# Reshaping a minibinder against Allobaculum flavodoxin

The binder covers a patch of Allobaculum flavodoxin where tyrosines, isoleucines, a methionine and a tryptophan form a largely nonpolar surface, accompanied by polar and charged residues. It is a 63-residue helical minibinder that meets this patch mainly through its second helix.

Target sequence: MKSLVAYYSRTGENYFGGDIRTITEGNTEKAAKEIAKLTGADLFEIRQSDPYSDTYMTYIQQAQDDSNAHCRPKIENLPASLDEYDEIWLGFPIYWDTMPMAVFTFIDAYDWNGKIIHPFTTHEGSGLGRVPADLAKEAKGAIITQGLAIHASYVDRSKAQIDHGVKVSSTK

Starting binder: MTEEERYFERLAEKYQRTMERYERLEEAGETGSEEFKRAARFLIAFYAKEGGKYRRYKERKNQ

The predicted pose of the binder on its target:
Amino acid sequence: MKSLVAYYSRTGENYFGGDIRTITEGNTEKAAKEIAKLTGADLFEIRQSDPYSDTYMTYIQQAQDDSNAHCRPKIENLPASLDEYDEIWLGFPIYWDTMPMAVFTFIDAYDWNGKIIHPFTTHEGSGLGRVPADLAKEAKGAIITQGLAIHASYVDRSKAQIDHGVKVSSTK
Amino acid sequence: MTEEERYFERLAEKYQRTMERYERLEEAGETGSEEFKRAARFLIAFYAKEGGKYRRYKERKNQ
């Protein structure tokens, strides 16, 4: 079994329990790297070709507008195929109760029949949101596991949660 | 009306008024004002903490 961790993450301005902080390593990026370390998976960052604003208020509005319009923003360096991977860890912050629309672009690029998807989200209170339902619609034929909902403000202290979630998912 | 419905209906009203105030002040070039900063802080917290739950509430209500 070969695994990939594909993730969308932001450095720069991020919300942290009442404040905006500027960070140099994204919260989802941190979780993705821990999962890759535990599983030996390859890493792929889902990066928009036309990135959102650096300003928190502006980029959240851009993401909301794209979500409401069902846009599929272009992403850079999209792998030509995922055929070598049986198992994909798919990670992102929750935007407007679902995945960032660039993650939909990533999903739409491949045939998911017979693949396993482990979603992992970073959030400030919404958990997984609509993600299980949206994944079931977008990644037809995939086996979508329970996934992990990681509180973004506490990602540095969530190693045990992440490690446990990886172990539980690996016994399926 | 349930307590949940009352909470989210009040939140919806405040969100709408705050968004309108934010947009009006931005168009007027008032982005340095305390009124604008208060509106921005509310919207930032709303999107980070309440936006997803609010979206789910509205969708359930429309079923």

Initially, binder Ile44 lies against target Tyr15, Ile20, Tyr56 and Met57, while binder Tyr47 reaches from the target's Met57 helix to its Trp96 loop. All structures and binding outcomes here are computed, with no affinity measurement behind them. Each trial modifies the parent, meaning the best design so far, and is compared with it.

## Trial 1: M19A, I44V, K49L and R55S

These substitutions shorten binder Ile44 and replace Met19, which grazes target Gln61, and Lys49, which rests on target Tyr15. They also remove binder Arg55, which lies against target Trp96 and hydrogen-bonds to its backbone and to target Ser67.

Predicted binding is weaker, so the parent stays. The variant has no reliable pose, and the loss cannot be assigned to any one substitution.

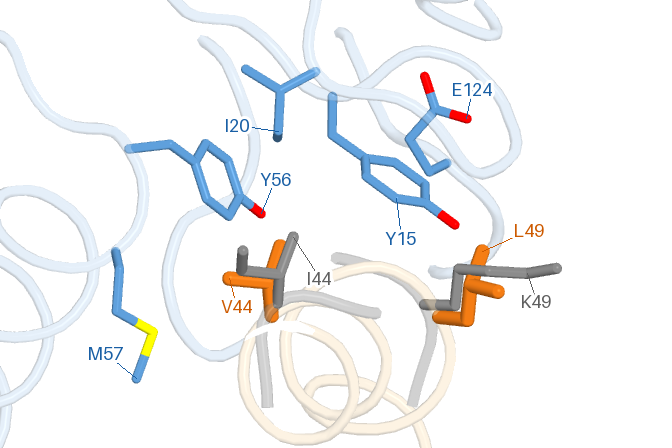
I44V and K49L are overlaid on the parent's pose near target Tyr15, Tyr56 and Glu124, with old side chains gray, new ones orange and target residues blue. Throughout, dashed lines are the polar contacts of just the one model drawn; some don't hold up in repeat predictions, and the text doesn't count them.

## Trial 2: A40K

Binder Ala40, a second-helix residue with no persistent target contact, becomes lysine.

The variant ranks about the same and is not kept. Lys40 reaches target Met57, presumably using its hydrocarbon stem, and the backbone of binder Ile44 gains a hydrogen bond to target Tyr56. In this parent, the extra contacts bring no clear benefit.

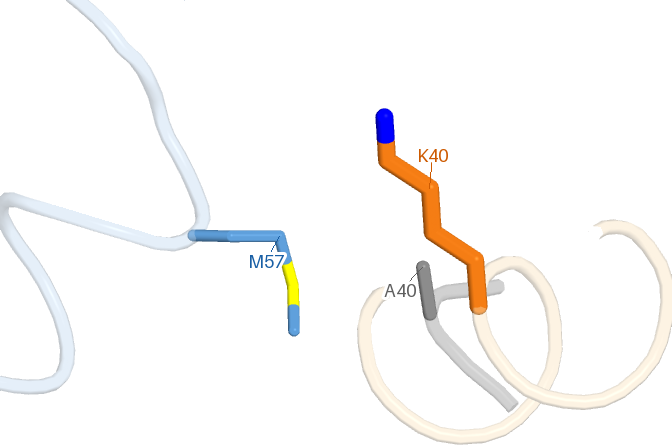
A40K is shown beside target Met57.

## Trial 3: F46I and A48Y

Binder Phe46, which has no stable contact with the target, becomes isoleucine. Binder Ala48, nestled against target Tyr15, becomes tyrosine.

The calculation disfavors the pair, which is dropped without yielding a dependable pose. A tyrosine may be too large for the space at 48, although losing Phe46 could also disturb the binder's own packing.

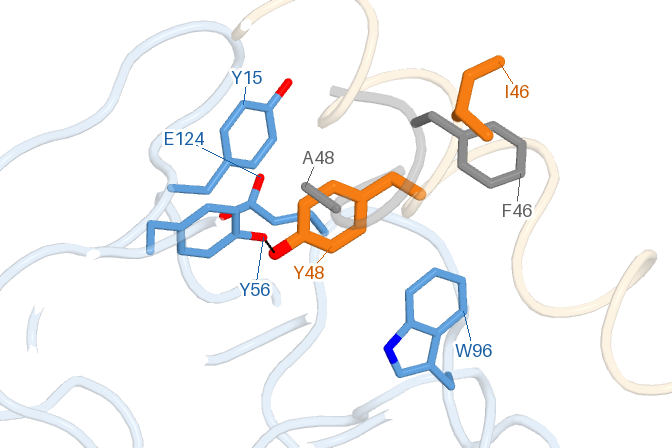
A48Y and F46I appear with target Tyr15, Tyr56, Trp96 and Glu124.

## Trial 4: Y15F

The binder's own Tyr15, in the first helix, lightly brushes target Gln64. Phenylalanine keeps its ring and removes its hydroxyl.

Computed binding goes down, and the tyrosine stays. The variant's placement is uncertain, and so slight a contact hardly explains the loss. The hydroxyl might help support the binder's fold.

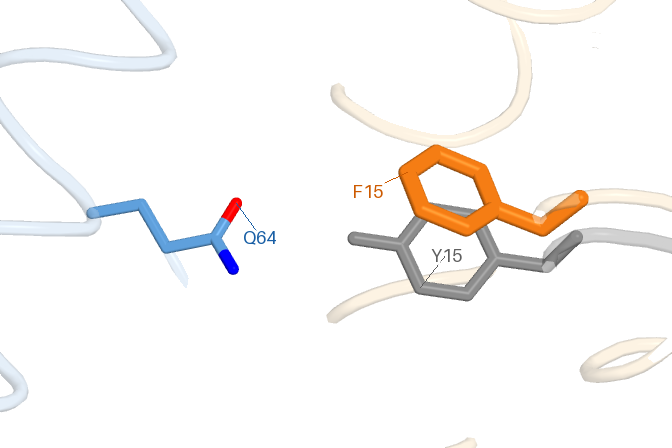
Binder substitution Y15F is drawn near target Gln64.

## Trial 5: A45G

Glycine removes the methyl group of binder Ala45, which only skims target Tyr15.

This variant comes out behind in the prediction and is discarded. No trustworthy pose emerges, but glycine makes a backbone more flexible and may loosen the helix that carries most of the interface.

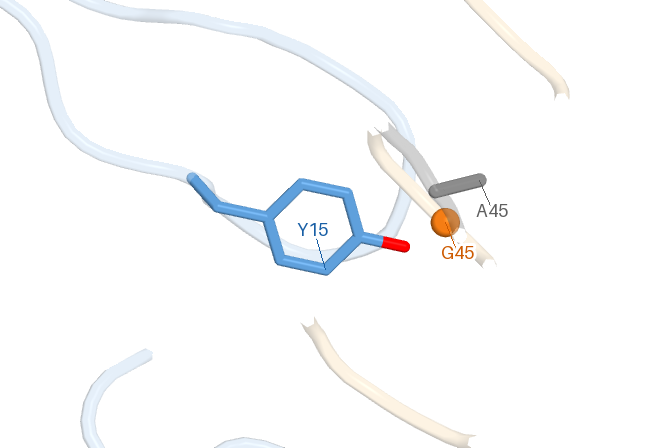
A45G is shown next to target Tyr15.

## Trial 6: E3A, A40K, I44A and E59A

Binder Glu3 and Ala40 have no lasting target contacts. Binder Ile44 sits in the nonpolar cluster around target Tyr56, and binder Glu59 forms a salt bridge with target Arg130. Position 40 becomes lysine and the others alanine.

Predicted binding is stronger, and all four substitutions enter the new parent. Ala44 still touches target Tyr15 and Tyr56, with a backbone hydrogen bond to the latter, while Lys40 lies on target Met57. Ala3 stays out of contact, and the salt bridge disappears. Perhaps the smaller residue at 44 lets the helix settle while Lys40 takes over its contact with Met57, but the individual effects are not separated.

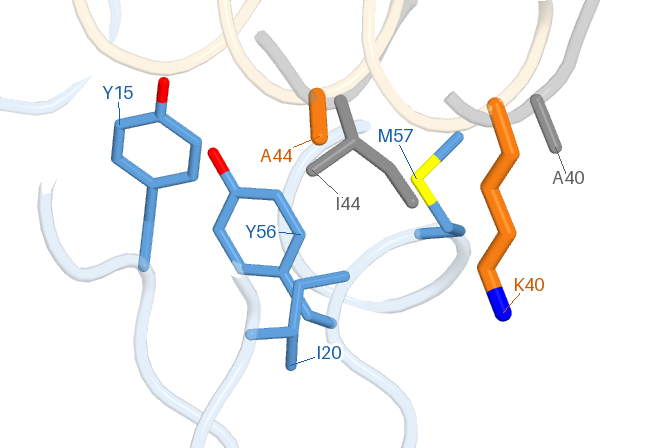
I44A and A40K are shown against target Tyr15, Ile20, Tyr56 and Met57.

## Trial 7: A44Y and R55M

Tyrosine replaces binder Ala44, which touches target Tyr15 and Tyr56. Methionine replaces binder Arg55, the hydrogen-bonding partner of target Ser67 and Trp96.

The pair ranks far worse, leaving the parent unchanged. With no credible pose to inspect, crowding by the large ring at 44 is a plausible cause, though Met55 may contribute.

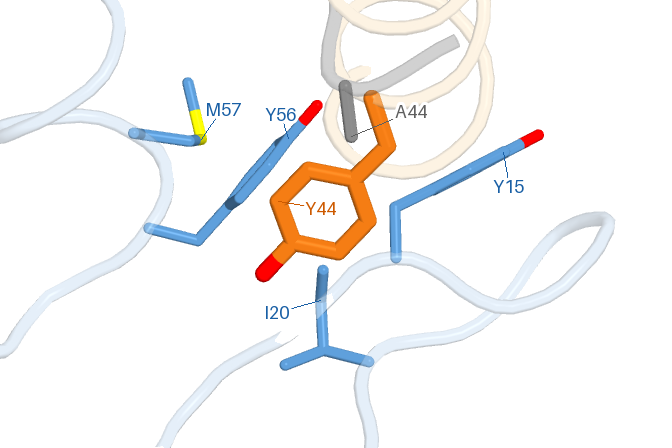
A44Y appears among target Tyr15, Ile20, Tyr56 and Met57.

## Trial 8: A45Y

In the current parent, binder Ala45 rests against target Tyr15. Here it becomes tyrosine.

The calculation favors the substitution, and it is carried forward. Tyr45 itself only grazes target Tyr15. Binder Tyr47 gains contact with target Tyr56, while binder Ala44 loses its backbone hydrogen bond to that residue. The benefit may come from a shift in how the helix sits, since the new ring's own contact does not explain it.

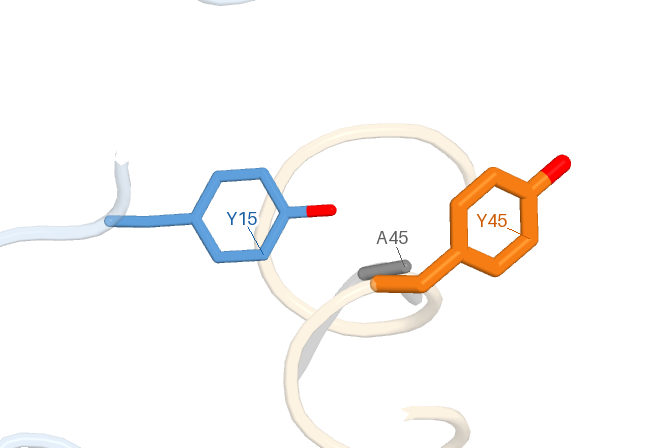
A45Y is drawn alongside target Tyr15.

## Trial 9: K49V

Binder Lys49 now lies against target Glu124 and hydrogen-bonds to its backbone. Valine offers a short, branched, nonpolar side chain instead.

Computed binding goes up, so Val49 joins the parent. It makes only glancing contact with target Tyr15, Glu124 and Ser126. Elsewhere, the backbone of binder Ala48 gains a hydrogen bond to target Tyr56, and binder Arg56 settles against target Asp97. Removing the long lysine may let these neighbors fit better.

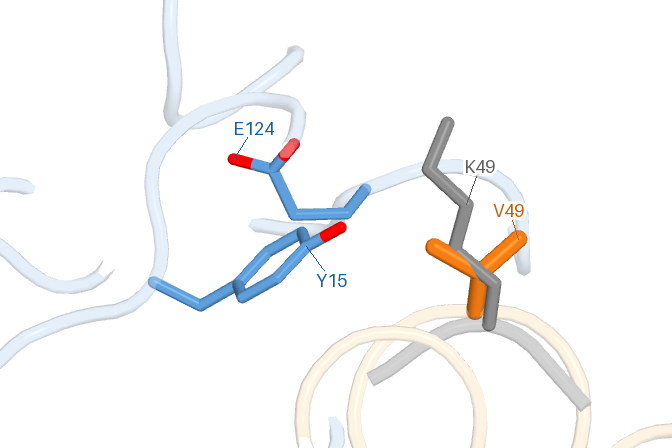
K49V is shown with target Tyr15 and Glu124.

## Trial 10: L43Q and R55F

Binder Leu43, which leans on target Met57, becomes glutamine. Binder Arg55, still engaging target Ser67 and Trp96, becomes phenylalanine.

Predicted binding is much weaker, and neither substitution is kept. The complex cannot be modelled with confidence. A polar amide may suit the methionine poorly, or a rigid ring may fit badly beside the tryptophan.

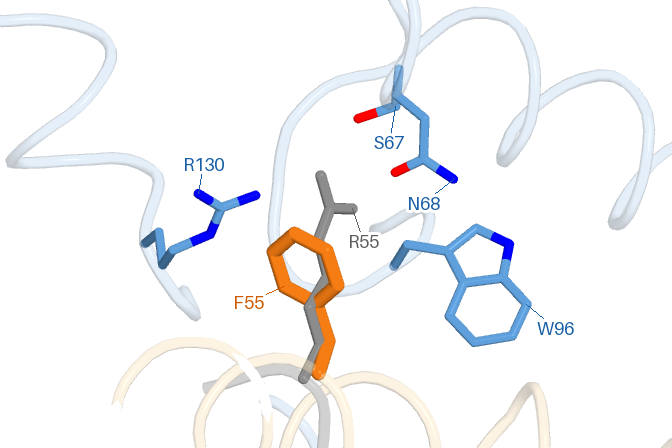
R55F appears near target Ser67, Asn68, Trp96 and Arg130.

## Trial 11: G51V and R55L

Valine replaces binder Gly51, which scarcely reaches target Trp96. Leucine replaces binder Arg55, which touches the same tryptophan and hydrogen-bonds to its backbone and to target Ser67.

This pair comes out ahead in the prediction and becomes the parent. Both new side chains lie against Trp96. The arginine's hydrogen bonds are gone, as are binder Tyr47's contact with target Met57 and binder Ala48's hydrogen bond to target Tyr56. Covering the tryptophan with aliphatic groups probably outweighs these losses, and replacing glycine may steady the helix. Neither substitution can take sole credit.

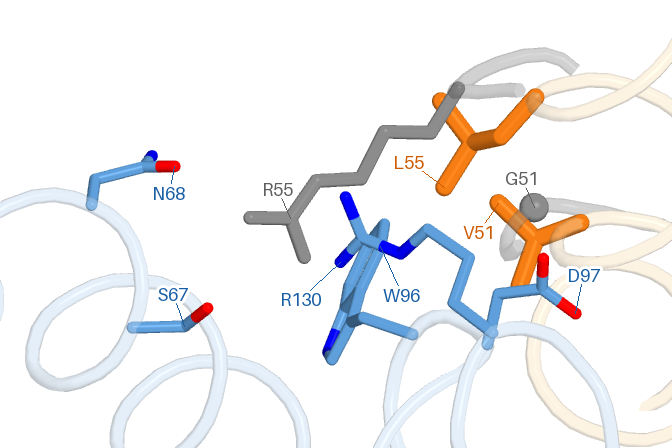
R55L and G51V are shown with target Ser67, Trp96, Asp97 and Arg130.

## Trial 12: A44P

Binder Ala44, now touching target Tyr15, Ile20 and Tyr56, becomes proline.

Computed binding drops sharply, and alanine is retained. No convincing pose is found. Proline lacks the backbone NH needed for helical hydrogen bonding, so it likely distorts the helix at the center of the interface.

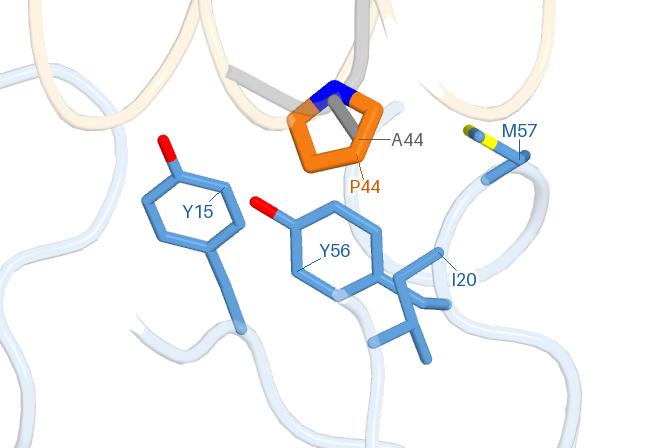
A44P is drawn among target Tyr15, Ile20, Tyr56 and Met57.

## Trial 13: V49Y and V51L

Both substitutions enlarge a binder valine. Val49 lightly contacts target Tyr15, Glu124 and Gly125, while Val51 sits on target Trp96.

The calculation strongly disfavors the variant, so both valines stay. Its binding geometry is unresolved. Either site may lack room for a larger side chain, but the paired change cannot show which.

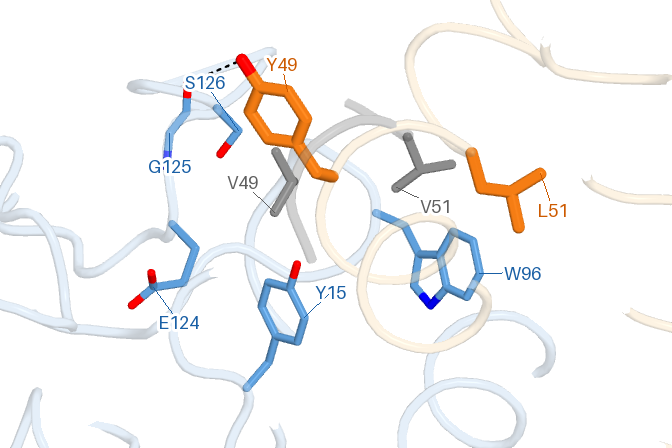
V49Y and V51L appear with target Tyr15, Trp96, Glu124, Gly125 and Ser126.

## Trial 14: K40E

Glutamate reverses the charge of binder Lys40, which lies along target Met57.

Predicted binding is essentially unchanged, and the parent keeps lysine. Glu40 also rests on Met57. Both side chains have methylene groups before their charged tips, which suggests that this stem matters more than the sign of the charge.

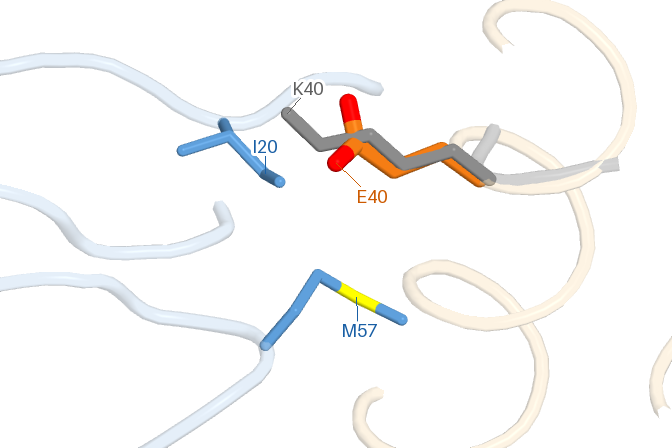
K40E is shown near target Ile20 and Met57.

## Trial 15: E34P

Proline replaces binder Glu34, which lies early in the second helix and makes no sustained target contact.

The variant ranks about level with the parent and is not adopted. Pro34 also stays clear of the target. Proline is often tolerated near the beginning of a helix, which may explain the contrast with position 44.

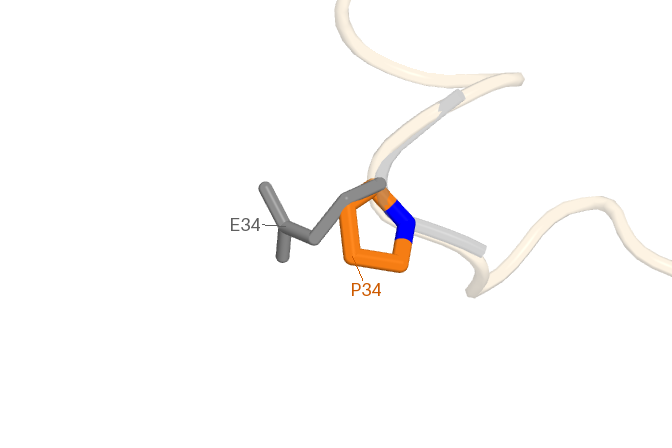
E34P is shown with no target residue close enough to draw.

## Trial 16: A48I

Binder Ala48 presents its methyl group to target Tyr15. Isoleucine puts a larger, branched hydrocarbon there.

The variant falls far behind in the prediction and is set aside. It has no reliable pose, but the result suggests that the helix lies too close to the target here to admit extra bulk, even when that bulk is nonpolar.

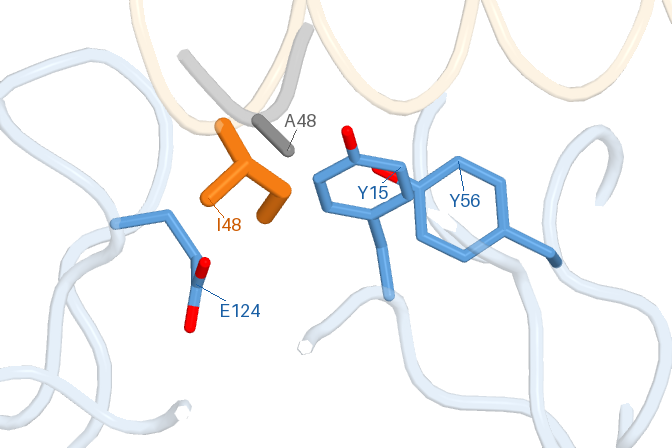
A48I appears beside target Tyr15, Tyr56 and Glu124.

## Trial 17: A48K

The same binder alanine, resting on target Tyr15, becomes a flexible, positively charged lysine, with target Glu124 nearby.

Predicted binding is far weaker, and Ala48 remains. Again the pose is uncertain. Burying a charge could be costly, but limited space is the simplest explanation shared by the tyrosine, isoleucine and lysine variants.

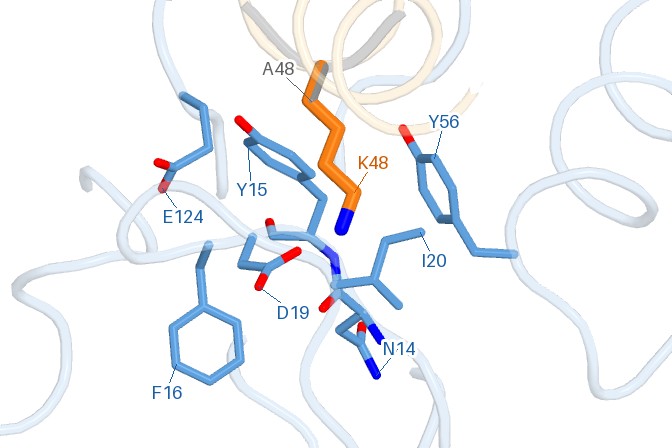
A48K is overlaid on the parent's pose near target Tyr15, Ile20, Tyr56 and Glu124.

## Trial 18: K40A

Binder Lys40, in contact with target Met57, returns to the alanine of the starting design.

The reversion ranks worse, so lysine stays. Ala40 hardly reaches Met57, and although binder Tyr47 regains contact with that methionine, binder Leu55 loses its contact with target Trp96. A long side chain at 40 seems useful here despite making little difference in trial 2, possibly because binder Ile44 then covered Met57.

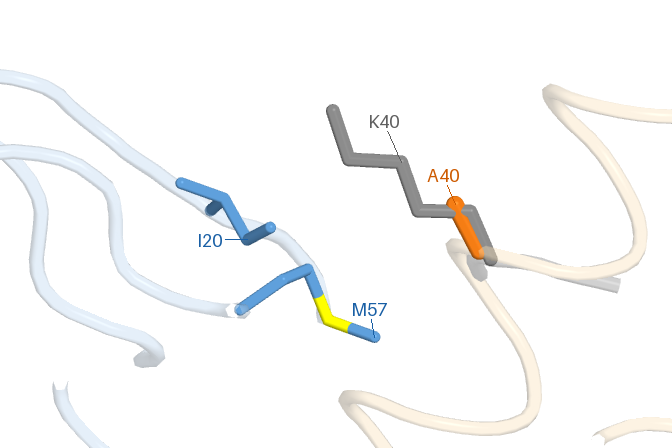
K40A is drawn with target Ile20 and Met57.

## The resulting design

The best design overall comes from trial 11. It carries E3A, A40K, I44A, A45Y, K49V, G51V, R55L and E59A, ranks far better than the start, and has a confidently predicted interface.

Final binder: MTAEERYFERLAEKYQRTMERYERLEEAGETGSEEFKRAKRFLAYFYAVEVGKYLRYKARKNQ

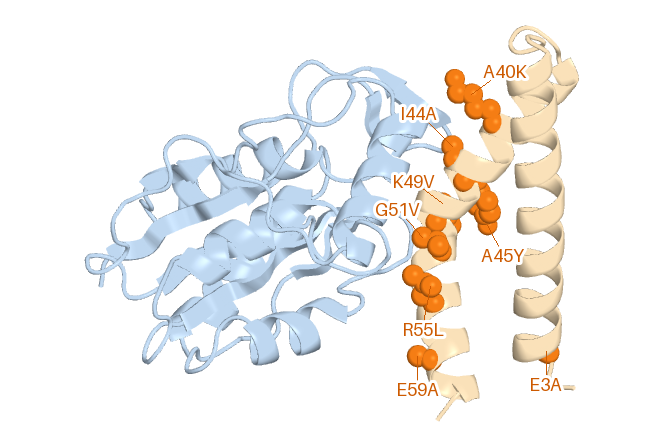
The whole final complex shows the target in pale blue and the binder in pale orange, with side chains that differ from the start as orange spheres.

## What this target wants from a binder

The predictions favor an intact helix with a closely fitted, mostly nonpolar face. Small alanines suit binder positions 44 and 48, with both facing target Tyr15 and Ala44 also meeting target Ile20 and Tyr56. Binder Tyr47 spans target Tyr56, Ile60 and Trp96. Target Met57 is covered by binder Tyr22, Leu43 and a long side chain at 40, where either charge is tolerated.

Around target Trp96, the calculation prefers binder Val51 and Leu55 as a pair. Binder Arg56 adds a salt bridge to target Asp97 and a hydrogen bond to the backbone of target Ser126. Like binder Tyr22 and Tyr47, it is never substituted, so its importance is inferred from contacts alone. Tyrosine at binder position 45 and valine at 49 are favored despite touching the target only lightly.

The predictions argue against bulk at binder position 48, proline at 44, glycine at 45 and removing the hydroxyl of binder Tyr15. Evidence from combined substitutions also cautions against tyrosine at 44, glutamine at 43 together with phenylalanine at 55, and enlarging 49 and 51 at once. On this surface, fit appears to matter more to predicted binding than keeping every hydrogen bond or salt bridge.